Researcher: The target is the CRISPR-associated endonuclease Cas1 from Bacteroidota, possibly just one domain, and the site spans strands and loops. Its sequence: MIKRTLFFGNPAYLSTKNEQIVISYPNKEQETKTVAIEDIGVIVLENQQITITNGLLEKLTNNNVALINCDQYHLPIGLLMPLNGHTEQSERFKNQINASVPLKKKLMATNH

The starting antibody Fv: VH: EVQLVESGGVLVKPGGSLKLSCAASGFTFDDYWMSWVRQTPEKRLEWVATINDDGSSIYYTDDVKGRFTVSRDNARNNLFLQMSHLRSEDTGIYYCSRGYPILPPDFWGRGTTLTVSS VL: DIQMTQSPTSLSVSVGETVTITCRISENGYNYVAWYQQKEGKSPQLLVYAASKLEDGVPSRFSGSGSGTQYSLKINSLQSEDFGNYYCQHYHVGYLTFGGGTKVEIK

In silico complex, binder last:
């Protein structure tokens, strides 16, 4: 099953209702949107003005959704993972962190 | 048509208690965060409390913590502010307002006047 | 604790003049700043949100600007119906903070 990656590049308030991500915008002309959490594999928080509730973090963690936050230059710098994962997941996380620093710079250089 | 109608403001002695109500109509009440804001006799606006759409998150200004409780009844489209240990500094016009998490209040009621005086 | 300092406290101006009201926030506001007008005996009315976005139905002579710790409301060619009190407001998820207000009177 292919799961979606959601990129949040603009300011937003992220919360949860009825097993959905609820996306609220700081512009009155943008309607609130929802996405089923079961359809999501990865969430990327690229904007400094994103707020996310701890209730949504819990739902994402319980559904094995990877959450990645970025710095002010839009480089990935953090990953939220479940604490009760396998030992192998813990090692994959460690290996991903060690490999991702050069990749972040490469991806930034090609996004134009 | 959006309406917010506050009620319950009266003259109360210091140390007293009072419950304010705000009746909402003309919009989907349980989609909005609601706030209480008061206006002092000197015309300053002071935020009092905010409650999110389902009541799971509640925020208070520091000087009302432990004395005021905000609540909502989404089935009846009502917002409440229960106040106790009232002080003269609580005197003012109390407005309810509707908002969103990252949008400011865009509609305010007409207010209800609370006077705390001997 | 966020503190907002609004200036001037009052203005006495003539119809047709341009008015600027400023609001300083004790820390970065991230453009989550609104401006309200309150006429005598009425509740506050939203004019501007997100520092510079004009609320629907608000005349184009009103404009907001600013970033960081400093924000402004400008009224070009002030009309007789524009006198009253003006307030800046910072909003952060659940928390609201108001400036002290500016009374705009017709000279």
């Amino acid at each position: 099953m292919i799961k979606r990656t959601l990129f949040f590049g603009n300011p937003a308030y992220l919360s949860t209702k009825n097993e959905q991500i609820v996306i609220s915008y700081p512009n009155k002309e943008q309607e609130t949107k929802t996405v089923a959490i079961e359809d999501i594999g990865v969430i990327v928080l690229e904007n400094q003005q994103i707020t996310i509730t701890n209730g949504l973090l819990e739902k994402l963690t319980n559904n094995n959704v990877a959450l990645i936050n970025c710095d002010q230059y839009h480089l990935p710098i953090g990953l939220l993972m479940p604490l009760n994962g396998h030992t192998e997941q813990s090692e994959r996380f460690k290996n991903q962190i060690n490999a991702s620093v050069p990749l972040k710079k490469k991806l930034m250089a090609t996004n134009h | 048509e959006v309406q917010l109608v506050e009620s319950g403001g009266v003259l109360v002695k210091p140390g007293g208690s009072l419950k304010l109500s705000c009746a909402a109509s003309g919009f989907t009440f349980d989609d909005y965060w609601m706030s209480w804001v008061r206006q002092t006799p000197e015309k300053r606006l002071e935020w009092v409390a905010t409650i999110n759409d389902d009541g799971s998150s509640i925020y208070y200004t520091d000087d009302v913590k432990g004395r005021f409780t905000v609540s909502r009844d989404n089935a009846r489209n009502n917002l409440f502010l229960q106040m106790s240990h009232l002080r003269s500094e609580d005197t003012g016009i109390y407005y309810c307002s509707r908002g969103y998490p990252i949008l400011p209040p865009d509609f305010w009621g007409r207010g209800t006047t609370l006077t705390v005086s001997s | 604790d966020i503190q907002m300092t609004q200036s001037p406290t009052s203005l006495s101006v003539s119809v047709g003049e341009t008015v600027t009201i400023t609001c300083r926030i004790s820390e970065n506001g991230y453009n989550y700043v609104a401006w309200y007008q309150q006429k005598e005996g009425k509740s506050p009315q939203l004019l501007v949100y997100a520092a510079s976005k004009l609320e629907d139905g608000v005349p184009s002579r009103f404009s907001g600007s600013g970033s960081g710790t400093q924000y402004s409301l400008k009224i070009n060619s002030l009309q007789s119906e524009d006198f009253g009190n003006y307030y800046c407001q910072h909003y952060h998820v659940g928390y609201l903070t108001f400036g002290g207000g500016t009374k705009v009177e017709i000279k």

Modeller: Structures and outcomes here are all computed, never measured. Binder residues carry HC (heavy chain) or LC (light chain), numbered sequentially along each; unprefixed residues are the target's.

Researcher: HC Ile102 rests against target Ala12, Tyr13, Tyr25 and Pro26, LC Tyr30 against Gln49, and LC Tyr49 against Lys28. Would HC Ile102→Phe, LC Tyr30→Arg and LC Tyr49→Lys make a stronger or weaker candidate?

Modeller: Far weaker, the predictions suggest, with no reliable pose. Phenylalanine may crowd its patch, or lysine may repel Lys28.

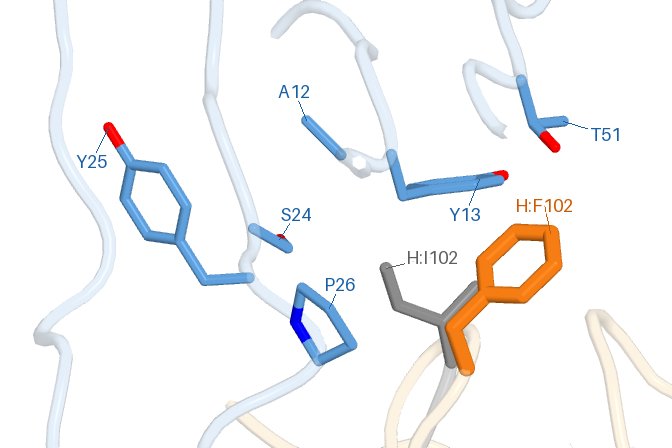
HC Ile102→Phe overlaid on the parent pose near Tyr13 and Pro26, with the old side chain gray, the new orange and the target blue. The close-ups each come from a single predicted structure, whose polar contacts are dashed; only those that persist from model to model count as bonds in the text.

Researcher: Are LC Tyr30→Asn, LC Val93→Ile and LC Tyr95→Lys bad news for binding? The first position touches Gln49, the second Tyr13 and Thr51, the third nothing steadily.

Modeller: No, predicted binding rises, and this becomes the parent sequence. Those contacts persist, minus a backbone hydrogen bond to Gln49. HC Asp31 gains a salt bridge to Lys17 and LC Tyr32 meets Pro26, though HC Asp106 stops packing against Lys28. The larger isoleucine may fill its space better.

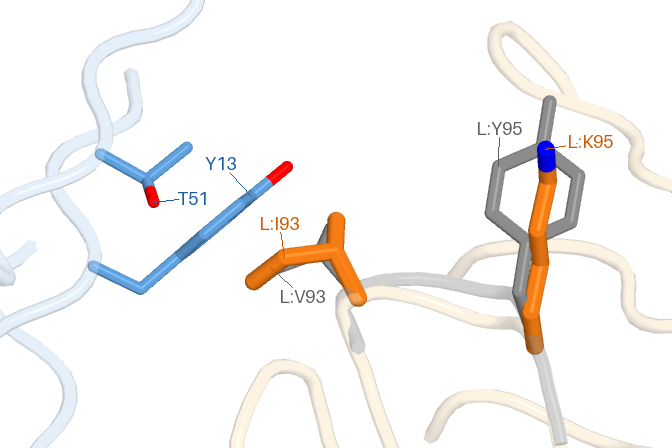
LC Val93→Ile and LC Tyr95→Lys, with Tyr13 and Thr51.

Researcher: HC Pro101 lies against Tyr13, and LC Tyr32 against Pro26. Could HC Pro101→Ser with LC Tyr32→Phe weaken the interaction?

Modeller: Yes, the predicted loss is large, and the pose is uncertain. Proline's ring may both brace CDR-H3 and cover Tyr13, though the lost tyrosine hydroxyl could also matter.

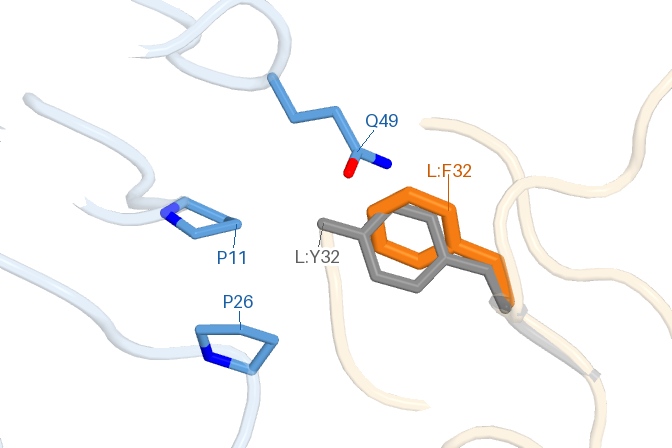
LC Tyr32→Phe overlaid on the parent pose near Pro26.

Researcher: HC Tyr100 grazes Lys28, and LC Gly29 has no stable contact. Sort HC Tyr100→Gly with LC Gly29→Ala: stronger, weaker or unchanged?

Modeller: Stronger, as modelled, and both are carried forward. Neither new residue holds the target. HC Asp106 packs against Lys28 again, while HC Asp31 loses its bridge. Removing the bulky ring might let CDR-H3 settle around Lys28.

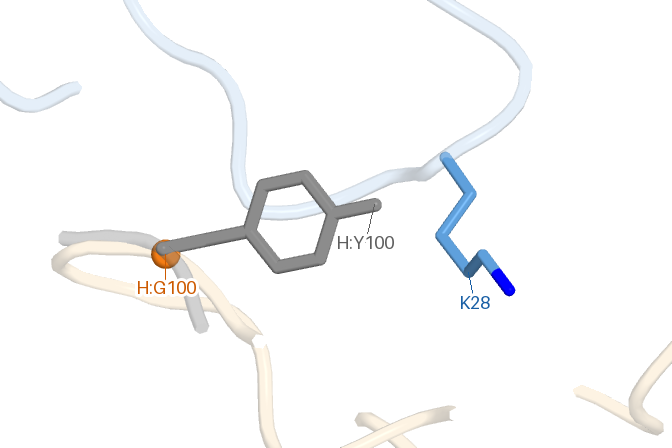
HC Tyr100→Gly, with Lys28.

Researcher: Would HC Ile102→Leu with LC His92→Phe bind more strongly or more weakly? The isoleucine covers Ala12, Tyr13, Tyr25 and Pro26; the histidine has no lasting partner.

Modeller: More strongly, by prediction, so this is now the parent sequence. Leucine covers the same residues, and phenylalanine just brushes Thr51. Leucine's different branching may suit this hydrophobic patch, but either replacement could be responsible.

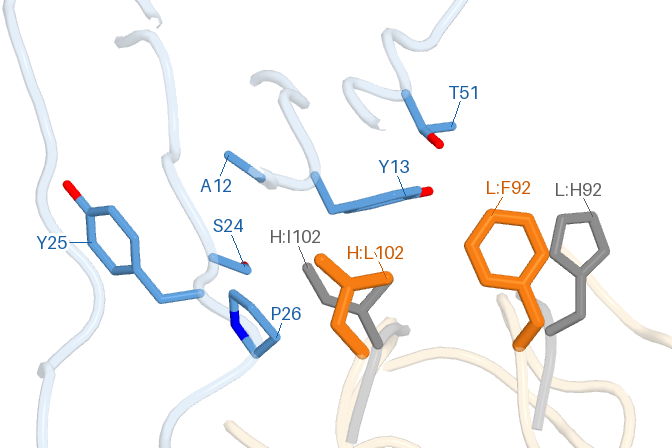
HC Ile102→Leu and LC His92→Phe, with Tyr13, Pro26 and Thr51.

Researcher: HC Gly99 makes no steady contact, while HC Leu103 lies along Pro26, Asn27 and Lys28. Are HC Gly99→Ser and HC Leu103→Gly bad news?

Modeller: Yes, predicted binding suffers badly. Neither new residue engages the target, although LC Tyr32 meets Pro26. Glycine probably leaves a gap where leucine covered the loop.

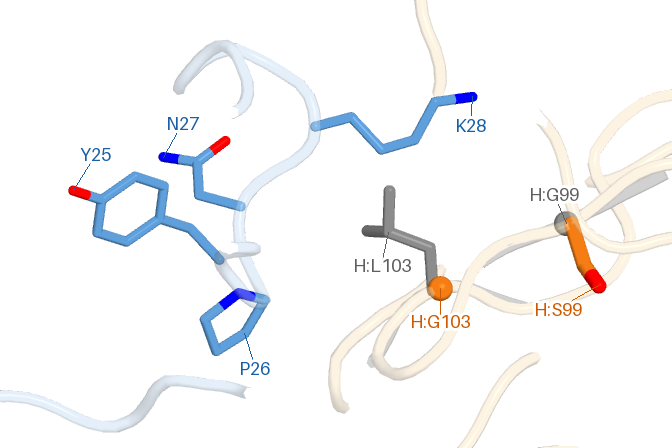
HC Leu103→Gly and HC Gly99→Ser, with Pro26, Asn27 and Lys28.

Researcher: HC Trp33 touches Tyr13, and LC Lys53 touches Asn27. Could HC Trp33→Leu with LC Lys53→His weaken binding?

Modeller: Yes, weaker binding is expected. Both contacts disappear, perhaps because the shorter side chains cannot reach.

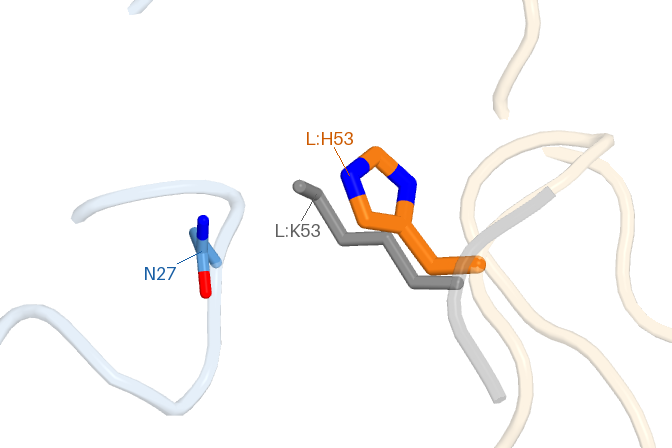
LC Lys53→His, with Asn27.

Researcher: HC Pro101 sits on Tyr13, and LC Ala50 skims Pro26. Where do HC Pro101→Arg and LC Ala50→Val belong: stronger, weaker or unchanged?

Modeller: Much weaker, as computed, without a dependable pose. A long, charged arginine may not fit where compact proline sat, and valine adds bulk too.

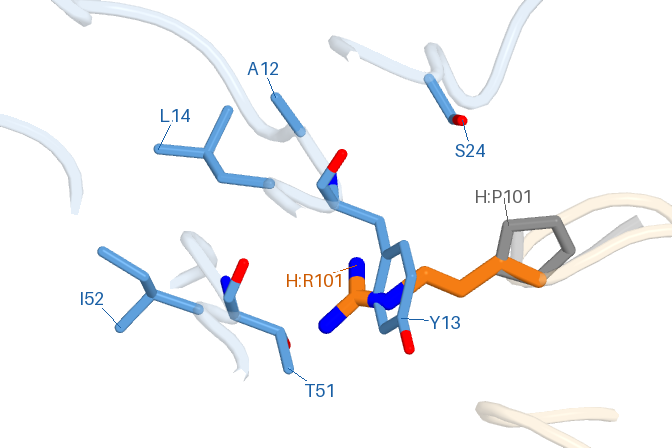
HC Pro101→Arg overlaid on the parent pose near Tyr13 and Thr51.

Researcher: HC Leu103 spans Pro26 to Lys28. LC Tyr49, a framework residue, leans on Lys28 and hydrogen-bonds to its backbone and to Asn27. Would HC Leu103→Met with LC Tyr49→Trp be stronger or weaker?

Modeller: Weaker, it seems from the prediction. Methionine keeps only Lys28, while LC Tyr32 picks up Pro26. Tryptophan touches Asn27, Lys28 and Glu29, but the hydrogen bonds are gone. Its broader ring may not compensate for tyrosine's hydroxyl.

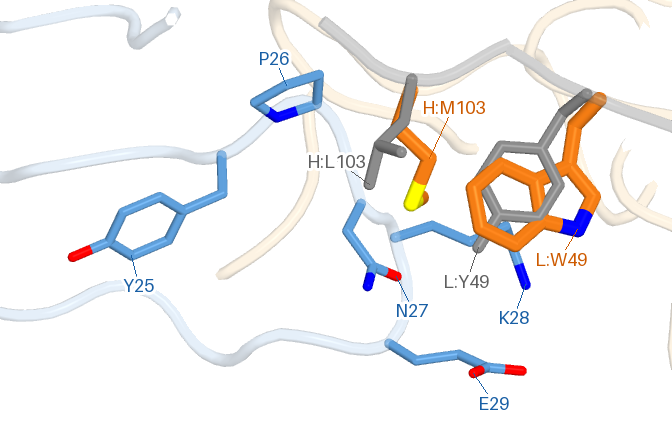
LC Tyr49→Trp and HC Leu103→Met, with Pro26 through Glu29.

Researcher: Do HC Gly100→Lys and HC Leu102→Asp spell trouble? The glycine has no firm contact; the leucine covers Ala12, Tyr13, Tyr25 and Pro26.

Modeller: Yes, modelled binding falls sharply. Aspartate retains only Pro26, LC Asn30 leaves Gln49, and LC Tyr49 loses its bond to Asn27. The new lysine hydrogen-bonds to Thr32 and LC Glu55 packs against Lys28, but placing a charge on a hydrophobic patch probably costs more.

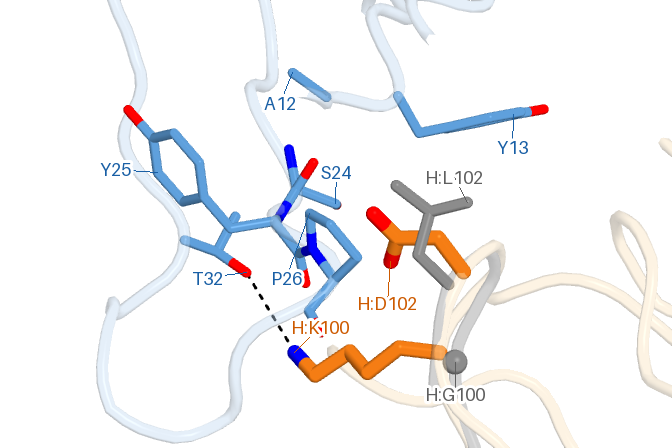
HC Leu102→Asp and HC Gly100→Lys, with Tyr13, Pro26 and Thr32.

Researcher: LC Asn30 touches Gln49, and LC Glu55 forms a salt bridge with Lys28. Could LC Asn30→Phe with LC Glu55→Gly loosen the interaction?

Modeller: Yes, greatly, by prediction. Phenylalanine still meets Gln49, but the bridge vanishes and HC Asp106 no longer packs against Lys28. A poorer hold on that lysine is the likely cause.

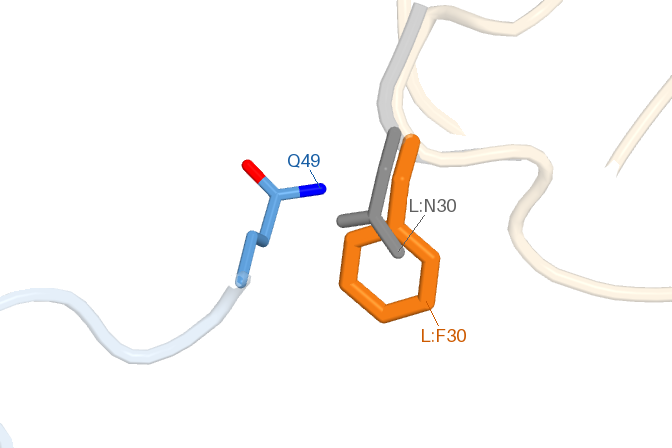
LC Asn30→Phe, with Gln49.

Researcher: HC Trp33 meets Tyr13, and HC Leu103 meets Pro26 through Lys28. Classify HC Trp33→Leu with HC Leu103→Lys: stronger, weaker or unchanged?

Modeller: Predicted to be far weaker, with no trustworthy pose. The design gives up an aromatic partner for Tyr13 and may put like charges together at Lys28.

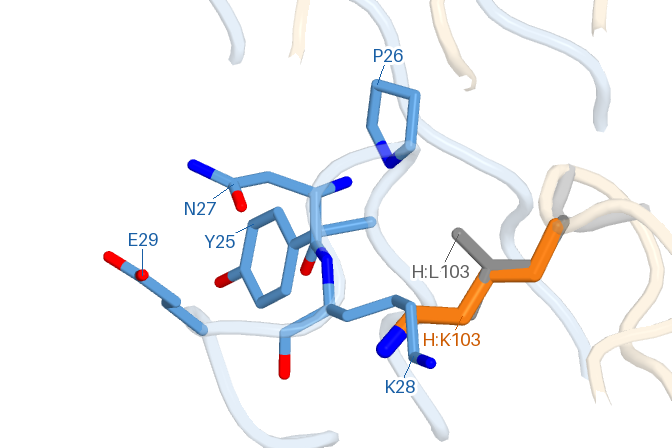
HC Leu103→Lys overlaid on the parent pose near Pro26 and Lys28.

Researcher: Would HC Tyr32→Lys, HC Leu103→Gly and LC Ala29→Gly strengthen or weaken binding? Only the leucine has steady contacts, along Pro26 to Lys28.

Modeller: They are expected to weaken it greatly. None of the new residues holds the target, though LC Tyr32 reaches Pro26. Uncovering that loop is again a plausible reason.

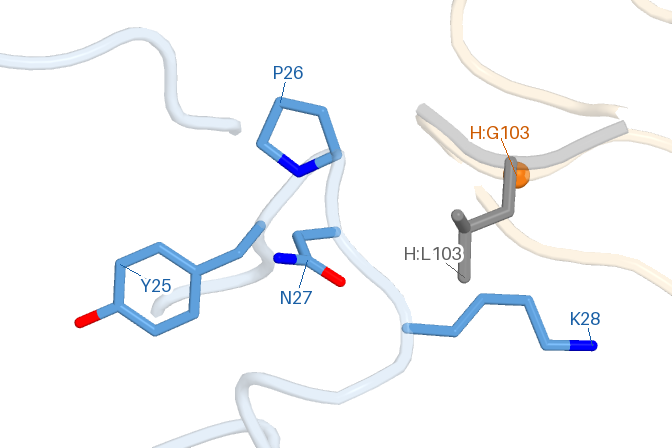
HC Leu103→Gly, with Pro26, Asn27 and Lys28.

Researcher: HC Asp106 pairs with Lys28's charge, and LC Tyr49 hydrogen-bonds to Asn27 and Lys28's backbone. Are HC Asp106→Tyr and LC Tyr49→Val bad news?

Modeller: Yes, computed binding drops steeply. The new tyrosine touches Lys28 without a salt bridge, and valine loses contact. LC Lys53 gains a bridge to Glu29, apparently too little to replace the lost polar bonds.

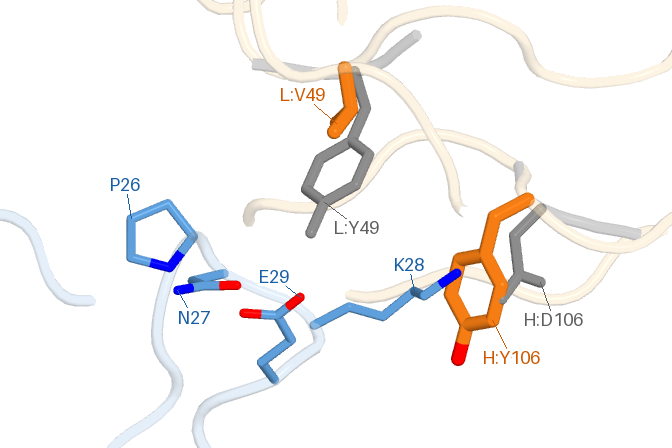
LC Tyr49→Val and HC Asp106→Tyr, with Asn27, Lys28 and Glu29.

Researcher: HC Pro101 and LC Ile93 both touch Tyr13, the latter also Thr51. Could HC Pro101→Glu with LC Ile93→Val weaken the interaction?

Modeller: Yes, a large loss is predicted, and no clear pose emerges. Valine was compatible with the starting pose, so suspicion falls on trading rigid proline for charged glutamate.

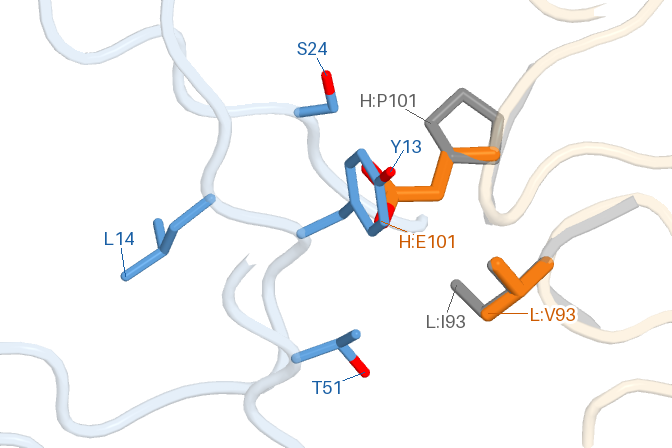
HC Pro101→Glu and LC Ile93→Val overlaid on the parent pose near Tyr13 and Thr51.

Researcher: Which design comes out best overall?

Modeller: The one carrying HC Tyr100→Gly, HC Ile102→Leu, LC Gly29→Ala, LC Tyr30→Asn, LC His92→Phe, LC Val93→Ile and LC Tyr95→Lys. Its predicted binding is far better than the start's, with moderate confidence in the interface. Its sequence: VH: EVQLVESGGVLVKPGGSLKLSCAASGFTFDDYWMSWVRQTPEKRLEWVATINDDGSSIYYTDDVKGRFTVSRDNARNNLFLQMSHLRSEDTGIYYCSRGGPLLPPDFWGRGTTLTVSS VL: DIQMTQSPTSLSVSVGETVTITCRISENANNYVAWYQQKEGKSPQLLVYAASKLEDGVPSRFSGSGSGTQYSLKINSLQSEDFGNYYCQHYFIGKLTFGGGTKVEIK

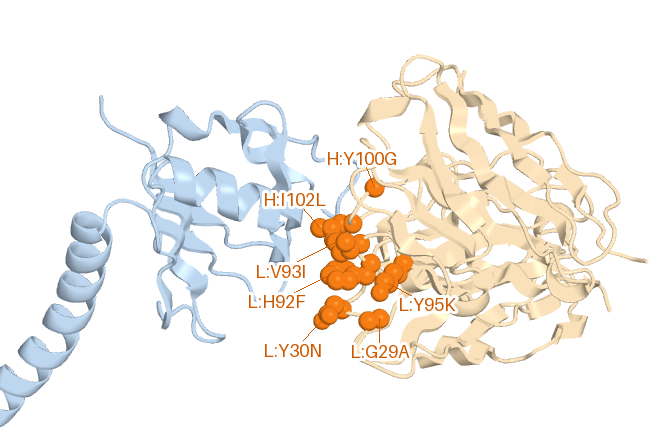
The final complex, target pale blue and binder pale orange, with changed side chains as orange spheres.

Researcher: So what does this target want from a binder?

Modeller: The predictions favor nonpolar cover around Tyr13 and Pro26: aromatic HC Trp33, compact HC Pro101, and aliphatic HC Leu102, HC Leu103 and LC Ile93. Around Lys28 they favor two acids, HC Asp106 and LC Glu55, plus the hydrogen-bonding LC Tyr49. Polar contacts complete the interface: HC Asp53 with Lys17, LC Lys53 with Asn27, and LC Asn30 with Gln49.

They disfavor charges at HC positions 101 to 103, stripping HC Leu103's side chain, and removing Lys28's polar partners. Because replacements always came in groups, each single-position preference remains an inference.